# Side-chain swaps in a nanobody against xylan 1,4-beta-xylosidase

The target was xylan 1,4-beta-xylosidase from Bacillota, possibly a single domain of it.

Target sequence: MKKKVGKTVYDTAEMTEVKRVAHGVYGDPAGYEEVLYVTESGKYFLYGIGGETSPYPAEKLVSLAKAKAAAWEKENA

Starting nanobody, numbered sequentially along the chain: QLQLVESGGGLVQAGGSMRLSCAASSNIRYTPVGWHRQAPGKQRELVAKIRKERTDYADSVKGRFTISRDNTKNTVYLQMNSLKVEDTAVYYCAAATILMDEPKWGQGTQVTVSS

Folding the sequences together gives this model.
């Protein structure tokens, strides 16, 4: 998935997967998956996708500050 | 769109108990939900949070307040025991992931604890 931040286009295909977390099971409308990525330069992105009533009814890619990425990892340890 | 409606607030004497409800318009079984409160002249503060089976509490309410979820009713509860005058506030529920800069807020319910 590609995301433009400022003038730069980032692509998850070129990132390193740090952690993948599933919430619920496949086919549950409330279920979703989150994947934390990091770029070579140390920039963090979160990818989310889920069912219609989940936080991510369409796939989403959002850049994260390092502190938010660390908080996400702690809550999903 | 997701809508949250708080209910169950009112007037209660110190030492009493009260249960707040946060009804969601859609299935939010895996979405983190928190209760916040705002007393007059103070900032809104997180009181309790539930995500999956994990619960977290502010120190000021530990042992007195319990957050729970009924997924069959799409409702999150806050059971408040041993209420104190300083618990007087408007209580809000919020649905958010850690990534969201802006939670989905309810409109709030007033809790007034009299001595």
């Amino acid at each position: 998935m590609k995301k433009k931040v400022g003038k730069t286009v980032y692509d998850t295909a070129e990132m390193t997967e740090v952690k993948r977390v599933a919430h619920g099971v496949y086919g549950d409308p409330a279920g979703y998956e989150e994947v934390l990525y990091v770029t070579e330069s140390g920039k963090y992105f979160l990818y989310g996708i889920g069912g219609e009533t989940s936080p991510y009814p369409a796939e989403k890619l959002v850049s994260l500050a390092k502190a938010k990425a660390a908080a996400w990892e702690k809550e999903n340890a | 769109q997701l809508q949250l409606v708080e209910s169950g607030g009112g007037l209660v004497q110190a030492g009493g108990s009260m249960r707040l409800s946060c009804a969601a318009s859609s299935n939010i079984r895996y979405t983190p939900v928190g209760w916040h409160r705002q007393a007059p002249g103070k900032q809104r503060e997180l009181v309790a949070k539930i995500r999956k089976e994990r619960t977290d509490y502010a120190d000021s309410v530990k042992g007195r307040f319990t957050i729970s979820r009924d997924n069959t009713k799409n409702t999150v509860y806050l059971q408040m025991n041993s209420l104190k005058v300083e618990d007087t506030a408007v209580y809000y529920c919020a649905a958010a992931t850690i990534l969201m800069d802006e939670p989905k807020w309810g409109q709030g319910t007033q809790v007034t604890v009299s001595s």

All structures and binding outcomes here were predicted by computer, and none was measured.

## Step 1: Thr31Met

Swapping Thr31 for methionine in the binder's CDR1 loop increased predicted affinity greatly. The starting design could not be placed on the target with confidence, whereas the variant settled into a pose with Met31 against target Pro55. Threonine is short and polar, and the longer, flexible methionine probably offered a better way to cover the nonpolar proline ring. This variant became the reference, the design on which the next swap was made and against which it was judged.

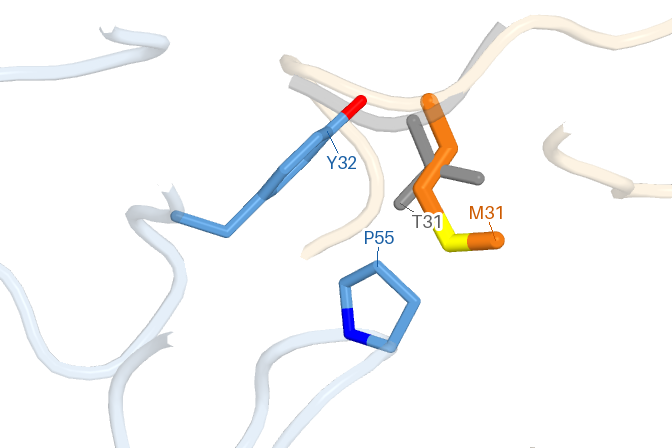
Thr31Met with target Tyr32 and Pro55, showing the old side chain in gray, the new one in orange and target residues in blue. The close-ups each come from a single predicted structure, whose polar contacts are dashed; the description keeps to bonds found in a majority of the models.

## Step 2: Thr97Val

Predicted affinity decreased with Thr97Val in CDR3. Thr97 had rested against target Pro55 and Tyr56 and formed a hydrogen bond with Tyr56. Valine kept both packing contacts and added target Tyr32, but lost the bond, while binder Ile98 traded target Leu64 for Trp72. Valine has nearly the shape of threonine, with a methyl in place of the hydroxyl, so the comparison suggested that the hydrogen bond was worth more than the extra nonpolar contact. Thr97 stayed.

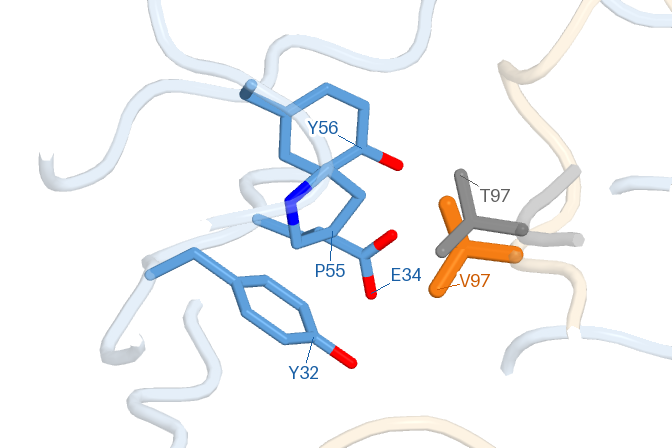
Thr97Val with target Tyr32, Glu34, Pro55 and Tyr56.

## Step 3: Tyr30Glu

The CDR1 swap Tyr30Glu decreased predicted affinity. The tyrosine had touched target His23, Gly24, Asp28, Ala30, Gly31 and Tyr32, with a hydrogen bond to Asp28 and another from its backbone to Tyr32. Glutamate retained only the His23 contact. The binder also shifted, gaining backbone bonds at its N terminus but losing packing against target Ala30, Pro55 and Glu75. A smaller, charged side chain seemed a poor substitute for the broad aromatic ring, and the reference kept Tyr30.

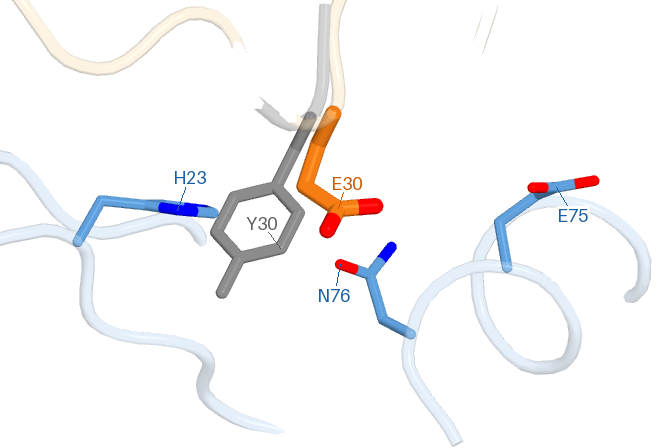
Tyr30Glu with target His23, Glu75 and Asn76, the old binder overlaid on the new pose.

## Step 4: Leu99Ile

Leu99Ile in CDR3 left predicted affinity about the same. Leucine had nestled among target Leu46, Tyr56 and Val62, with a hydrogen bond from its backbone to target Lys60. Isoleucine reached the same hydrophobic partners and leaned on Lys60 without that bond. In this pose the two isomers appeared to fill the site comparably well, and the swap was not carried forward.

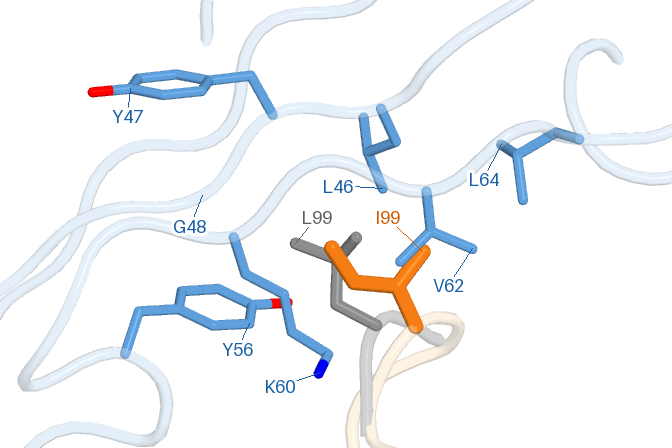
Leu99Ile among target Leu46, Tyr47, Gly48, Tyr56, Lys60, Val62 and Leu64.

## Step 5: Asp101Leu

A large decrease in predicted affinity followed Asp101Leu in CDR3. Asp101 had formed a salt bridge with target Lys60, and with leucine there the binder no longer had a reliable pose. Leucine cannot pair with a positive charge, so the missing bridge was a likely contributor, perhaps compounded by nonpolar bulk in a polar spot. The reference was unchanged.

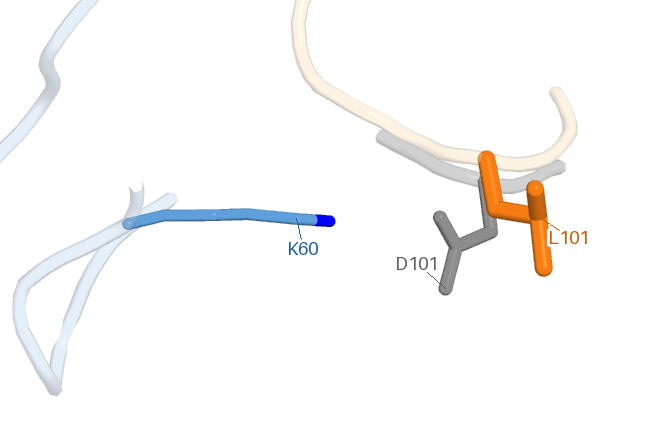
Asp101Leu with target Lys60.

## Step 6: Ala96Asp

With Ala96Asp in CDR3, predicted affinity was essentially unchanged. Neither alanine nor aspartate made a lasting contact with the target, although binder Ile98 picked up a contact with target Leu46. The new charge was probably tolerated because it lay outside the contact surface, despite being next to binder Thr97 in the sequence. Ala96 was retained.

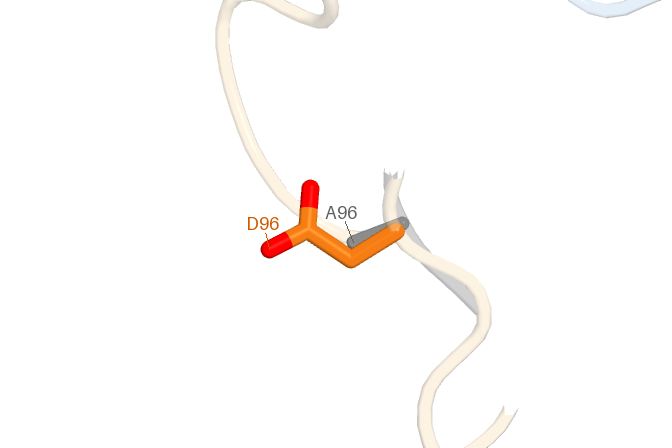
Ala96Asp, with no target residue near enough to be drawn.

## Step 7: Asp101Gly

Asp101Gly decreased predicted affinity and was set aside. Glycine only grazed target Lys60, where aspartate had made its salt bridge. Two very different uncharged replacements had now both done worse, which strengthened the inference that the charge pair mattered in this reference. Glycine cost less than leucine, possibly because it removed the charge without adding hydrophobic bulk.

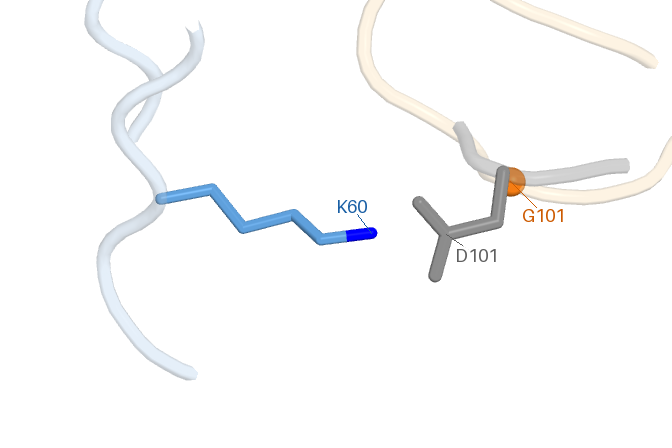
Asp101Gly with target Lys60.

## Step 8: Glu102Asp

Shortening an acidic CDR3 side chain through Glu102Asp decreased predicted affinity. Neither residue touched the target consistently, so the contacts did not explain the result. An indirect effect on the shape of the loop was possible, but nothing demonstrated it. The reference kept Glu102.

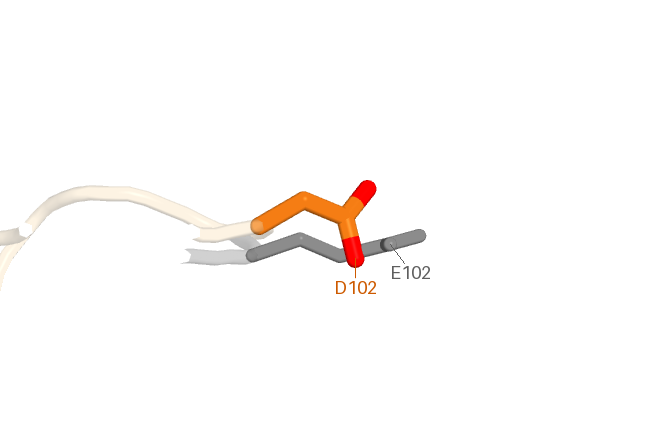
Glu102Asp, with no target residue close enough to appear.

## Step 9: Lys52Glu

Predicted affinity held roughly steady after Lys52Glu, a charge reversal in CDR2. Lysine had only brushed target Val21, His23 and Asn76, while glutamate formed a hydrogen bond with His23. Next door, binder Arg51 moved its packing from target Glu75 to His23. These changes may have offset one another, or this part of the interface may have contributed little. The swap was not kept.

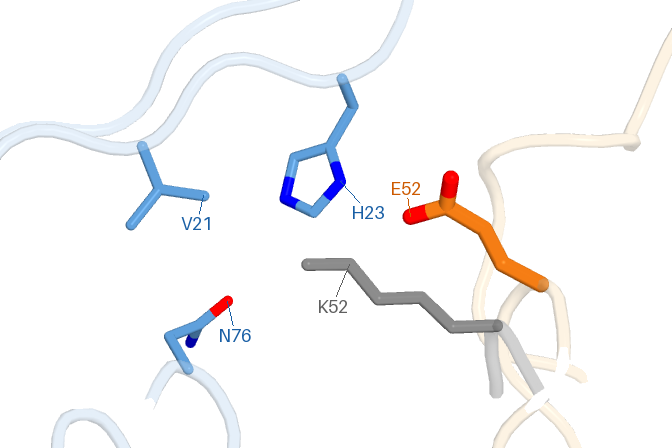
Lys52Glu with target Val21, His23 and Asn76.

## Step 10: Asn27Ile

Asn27Ile in CDR1 increased predicted affinity. Asparagine had lain against target Ala30, whereas isoleucine met target His23 and made a hydrogen bond from its backbone to target Tyr32. The pose shifted too. Binder Gln1 and Leu2 formed backbone-to-backbone hydrogen bonds with target Glu52 and Ser54, respectively, and the backbone of binder Ser25 bonded to target Thr53. Meanwhile, binder Tyr30 gave up its packing with target Gly24 and Ala30 and its bond to Asp28.

The gain plausibly came from a nonpolar side chain against the histidine ring together with the wider rearrangement. The N-terminal bonds alone did not guarantee an increase, since they had also appeared with Tyr30Glu. Asn27Ile/Thr31Met became the reference.

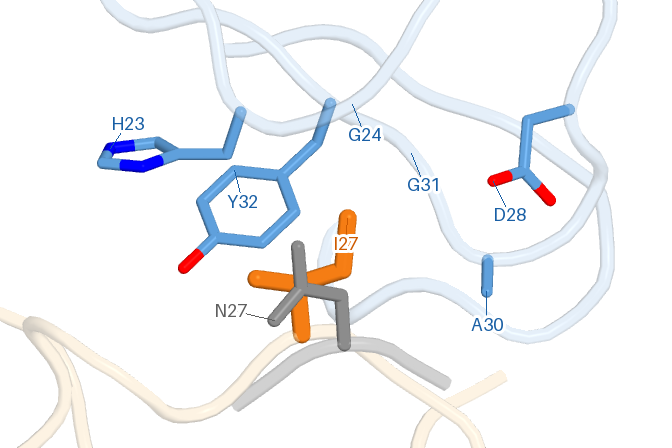
Asn27Ile with target His23, Gly24, Asp28, Ala30, Gly31 and Tyr32, the old binder overlaid on the new pose.

## Step 11: Leu99Ile

Made on the new reference, Leu99Ile decreased predicted affinity. Leucine had contacted target Glu34, Leu46, Tyr56, Lys60 and Val62. Isoleucine kept these and added target Tyr47, and binder Thr97 gained target Pro55, but the backbone hydrogen bond to Lys60 disappeared again. That loss had been tolerated in step 4, so it could not be the whole explanation. Perhaps the shifted pose was less accommodating of a side chain branched close to the backbone. Leu99 stayed.

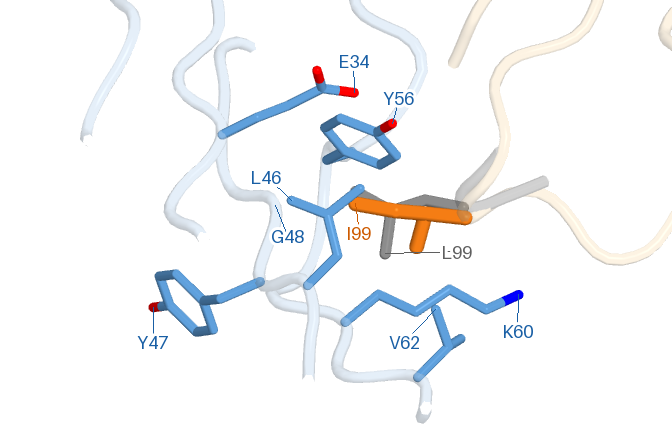
Leu99Ile among target Glu34, Leu46, Tyr47, Gly48, Tyr56, Lys60 and Val62.

## Step 12: Lys52Arg

Lys52Arg made no appreciable difference to predicted affinity. In this reference, Lys52 donated a hydrogen bond to the backbone of target Glu75. Arginine preserved the bond and added some packing against the same residue. Both side chains are long, positively charged donors, and they seemed interchangeable here, so the reference remained as it was.

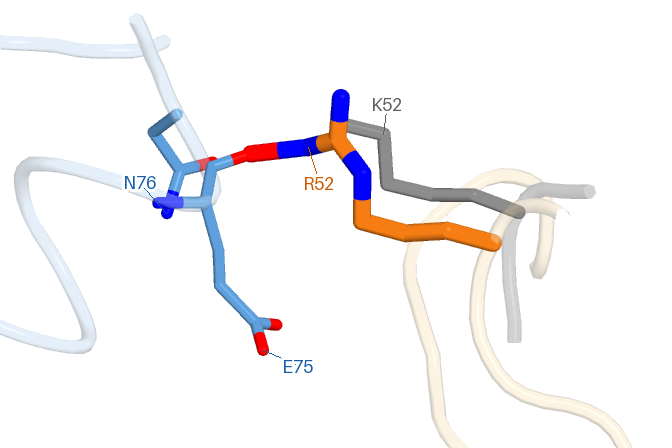
Lys52Arg with target Glu75 and Asn76.

## Step 13: Ile98Ser

Predicted affinity decreased sharply with Ile98Ser in CDR3. Isoleucine had sat against target Leu46 and Trp72, and the serine variant could not be confidently positioned. A small hydroxyl-bearing side chain offers little surface to a leucine and a tryptophan, which suggested that covering this hydrophobic patch helped anchor the binder. The swap was discarded.

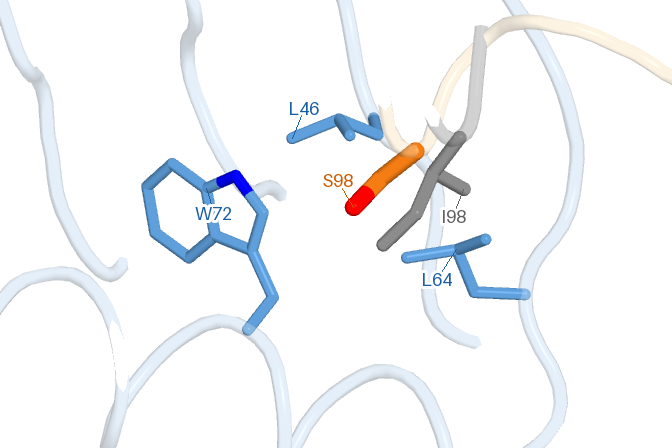
Ile98Ser with target Leu46, Leu64 and Trp72.

## Step 14: Arg51Gln

The CDR2 swap Arg51Gln left predicted affinity near that of the reference. Arginine had both packed against target Glu75 and formed a salt bridge with it, while glutamine scarcely reached it. The bridge apparently added little, as can happen when water competes effectively for both charges. Arg51 was retained.

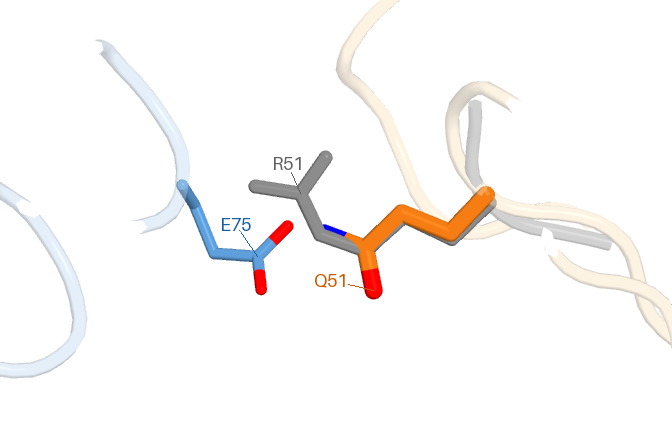
Arg51Gln with target Glu75.

## Step 15: Leu99Lys

Leu99Lys brought a steep decrease in predicted affinity. Leucine had fitted among target Glu34, Leu46, Tyr56, Lys60 and Val62, but the lysine variant yielded no dependable pose. Burying a charge in a largely nonpolar site is costly, and the nearby positive charge of target Lys60 may have added to the penalty. The reference kept Leu99.

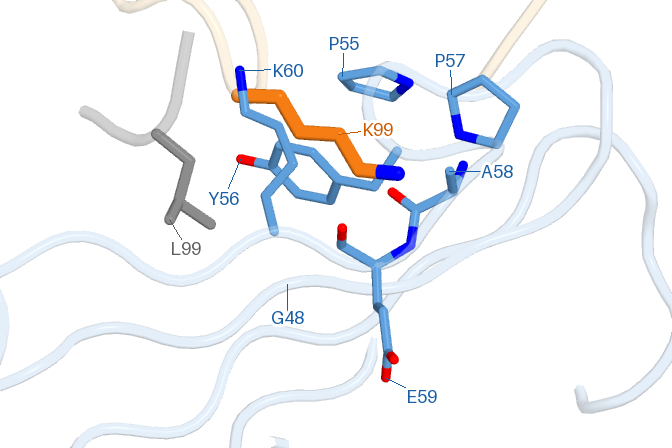
Leu99Lys overlaid on the earlier design's pose, with target Gly48, Pro55, Tyr56, Pro57, Ala58, Glu59 and Lys60.

## Step 16: Ile98Leu

Predicted affinity increased with Ile98Leu. Leucine preserved the contacts with target Leu46 and Trp72 and also reached target Leu64. Alongside it, binder Leu99 gained target Leu61, while binder Met100 lost target Pro55. Moving the branch point one carbon farther from the backbone probably let an equally hydrophobic side chain fit the patch more closely. The swap was carried forward.

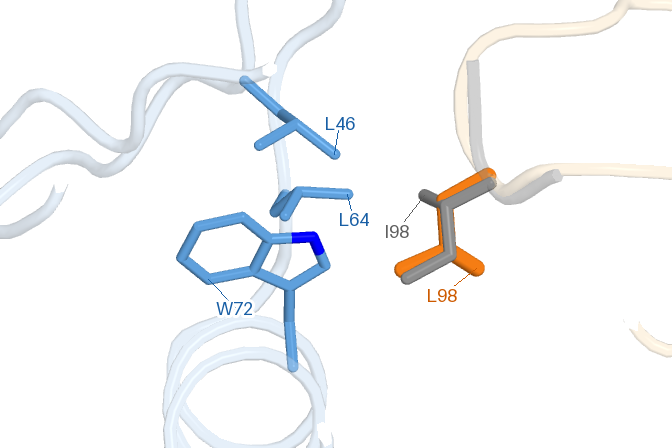
Ile98Leu with target Leu46, Leu64 and Trp72.

## The final design: Asn27Ile/Thr31Met/Ile98Leu

The best design in the series carried Asn27Ile/Thr31Met/Ile98Leu. Its predicted affinity was far higher than that of the start, and its interface was modelled with confidence.

Final sequence: QLQLVESGGGLVQAGGSMRLSCAASSIIRYMPVGWHRQAPGKQRELVAKIRKERTDYADSVKGRFTISRDNTKNTVYLQMNSLKVEDTAVYYCAAATLLMDEPKWGQGTQVTVSS

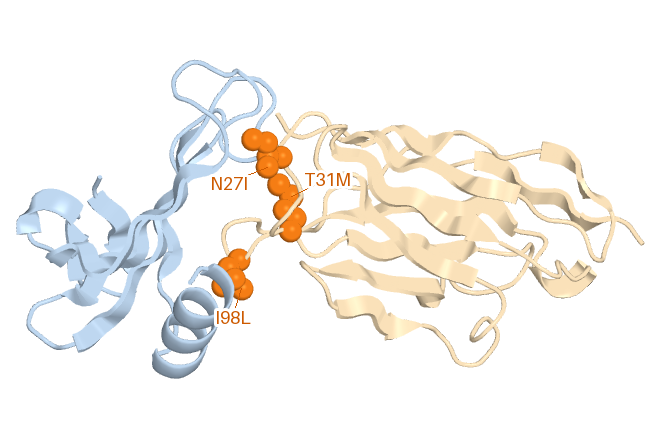
The whole final complex, with the target in pale blue, the binder in pale orange and side chains that differ from the start as orange spheres.

## What the predictions favored

The predictions favored a hydrophobic pair in the binder's CDR3: Leu98 against target Leu46, Leu64 and Trp72, and Leu99 in the site around target Leu46, Tyr56 and Val62, with its backbone bonded to Lys60. Leucine matched or outperformed isoleucine at both positions. Beside them, position 97 did better with threonine, whose hydroxyl could bond to target Tyr56.

In CDR1, the preferred side chains were nonpolar or aromatic, with Met31 on target Tyr32 and Pro55, and Ile27 and Tyr30 on target His23. Hydrogen bonds from binder Gln1, Leu2 and Ser25 to target residues 52 to 54 accompanied this packing. Binder positions 51, 52 and 96 tolerated the swaps tried without benefiting from them.

The changes most strongly disfavored were a small polar residue at binder position 98, a positive charge at 99 and leucine at 101. The predictions also argued against glutamate at 30, and for keeping Asp101 and Glu102, although those two were tested only in the earlier pose and were not among the final design's steady contacts.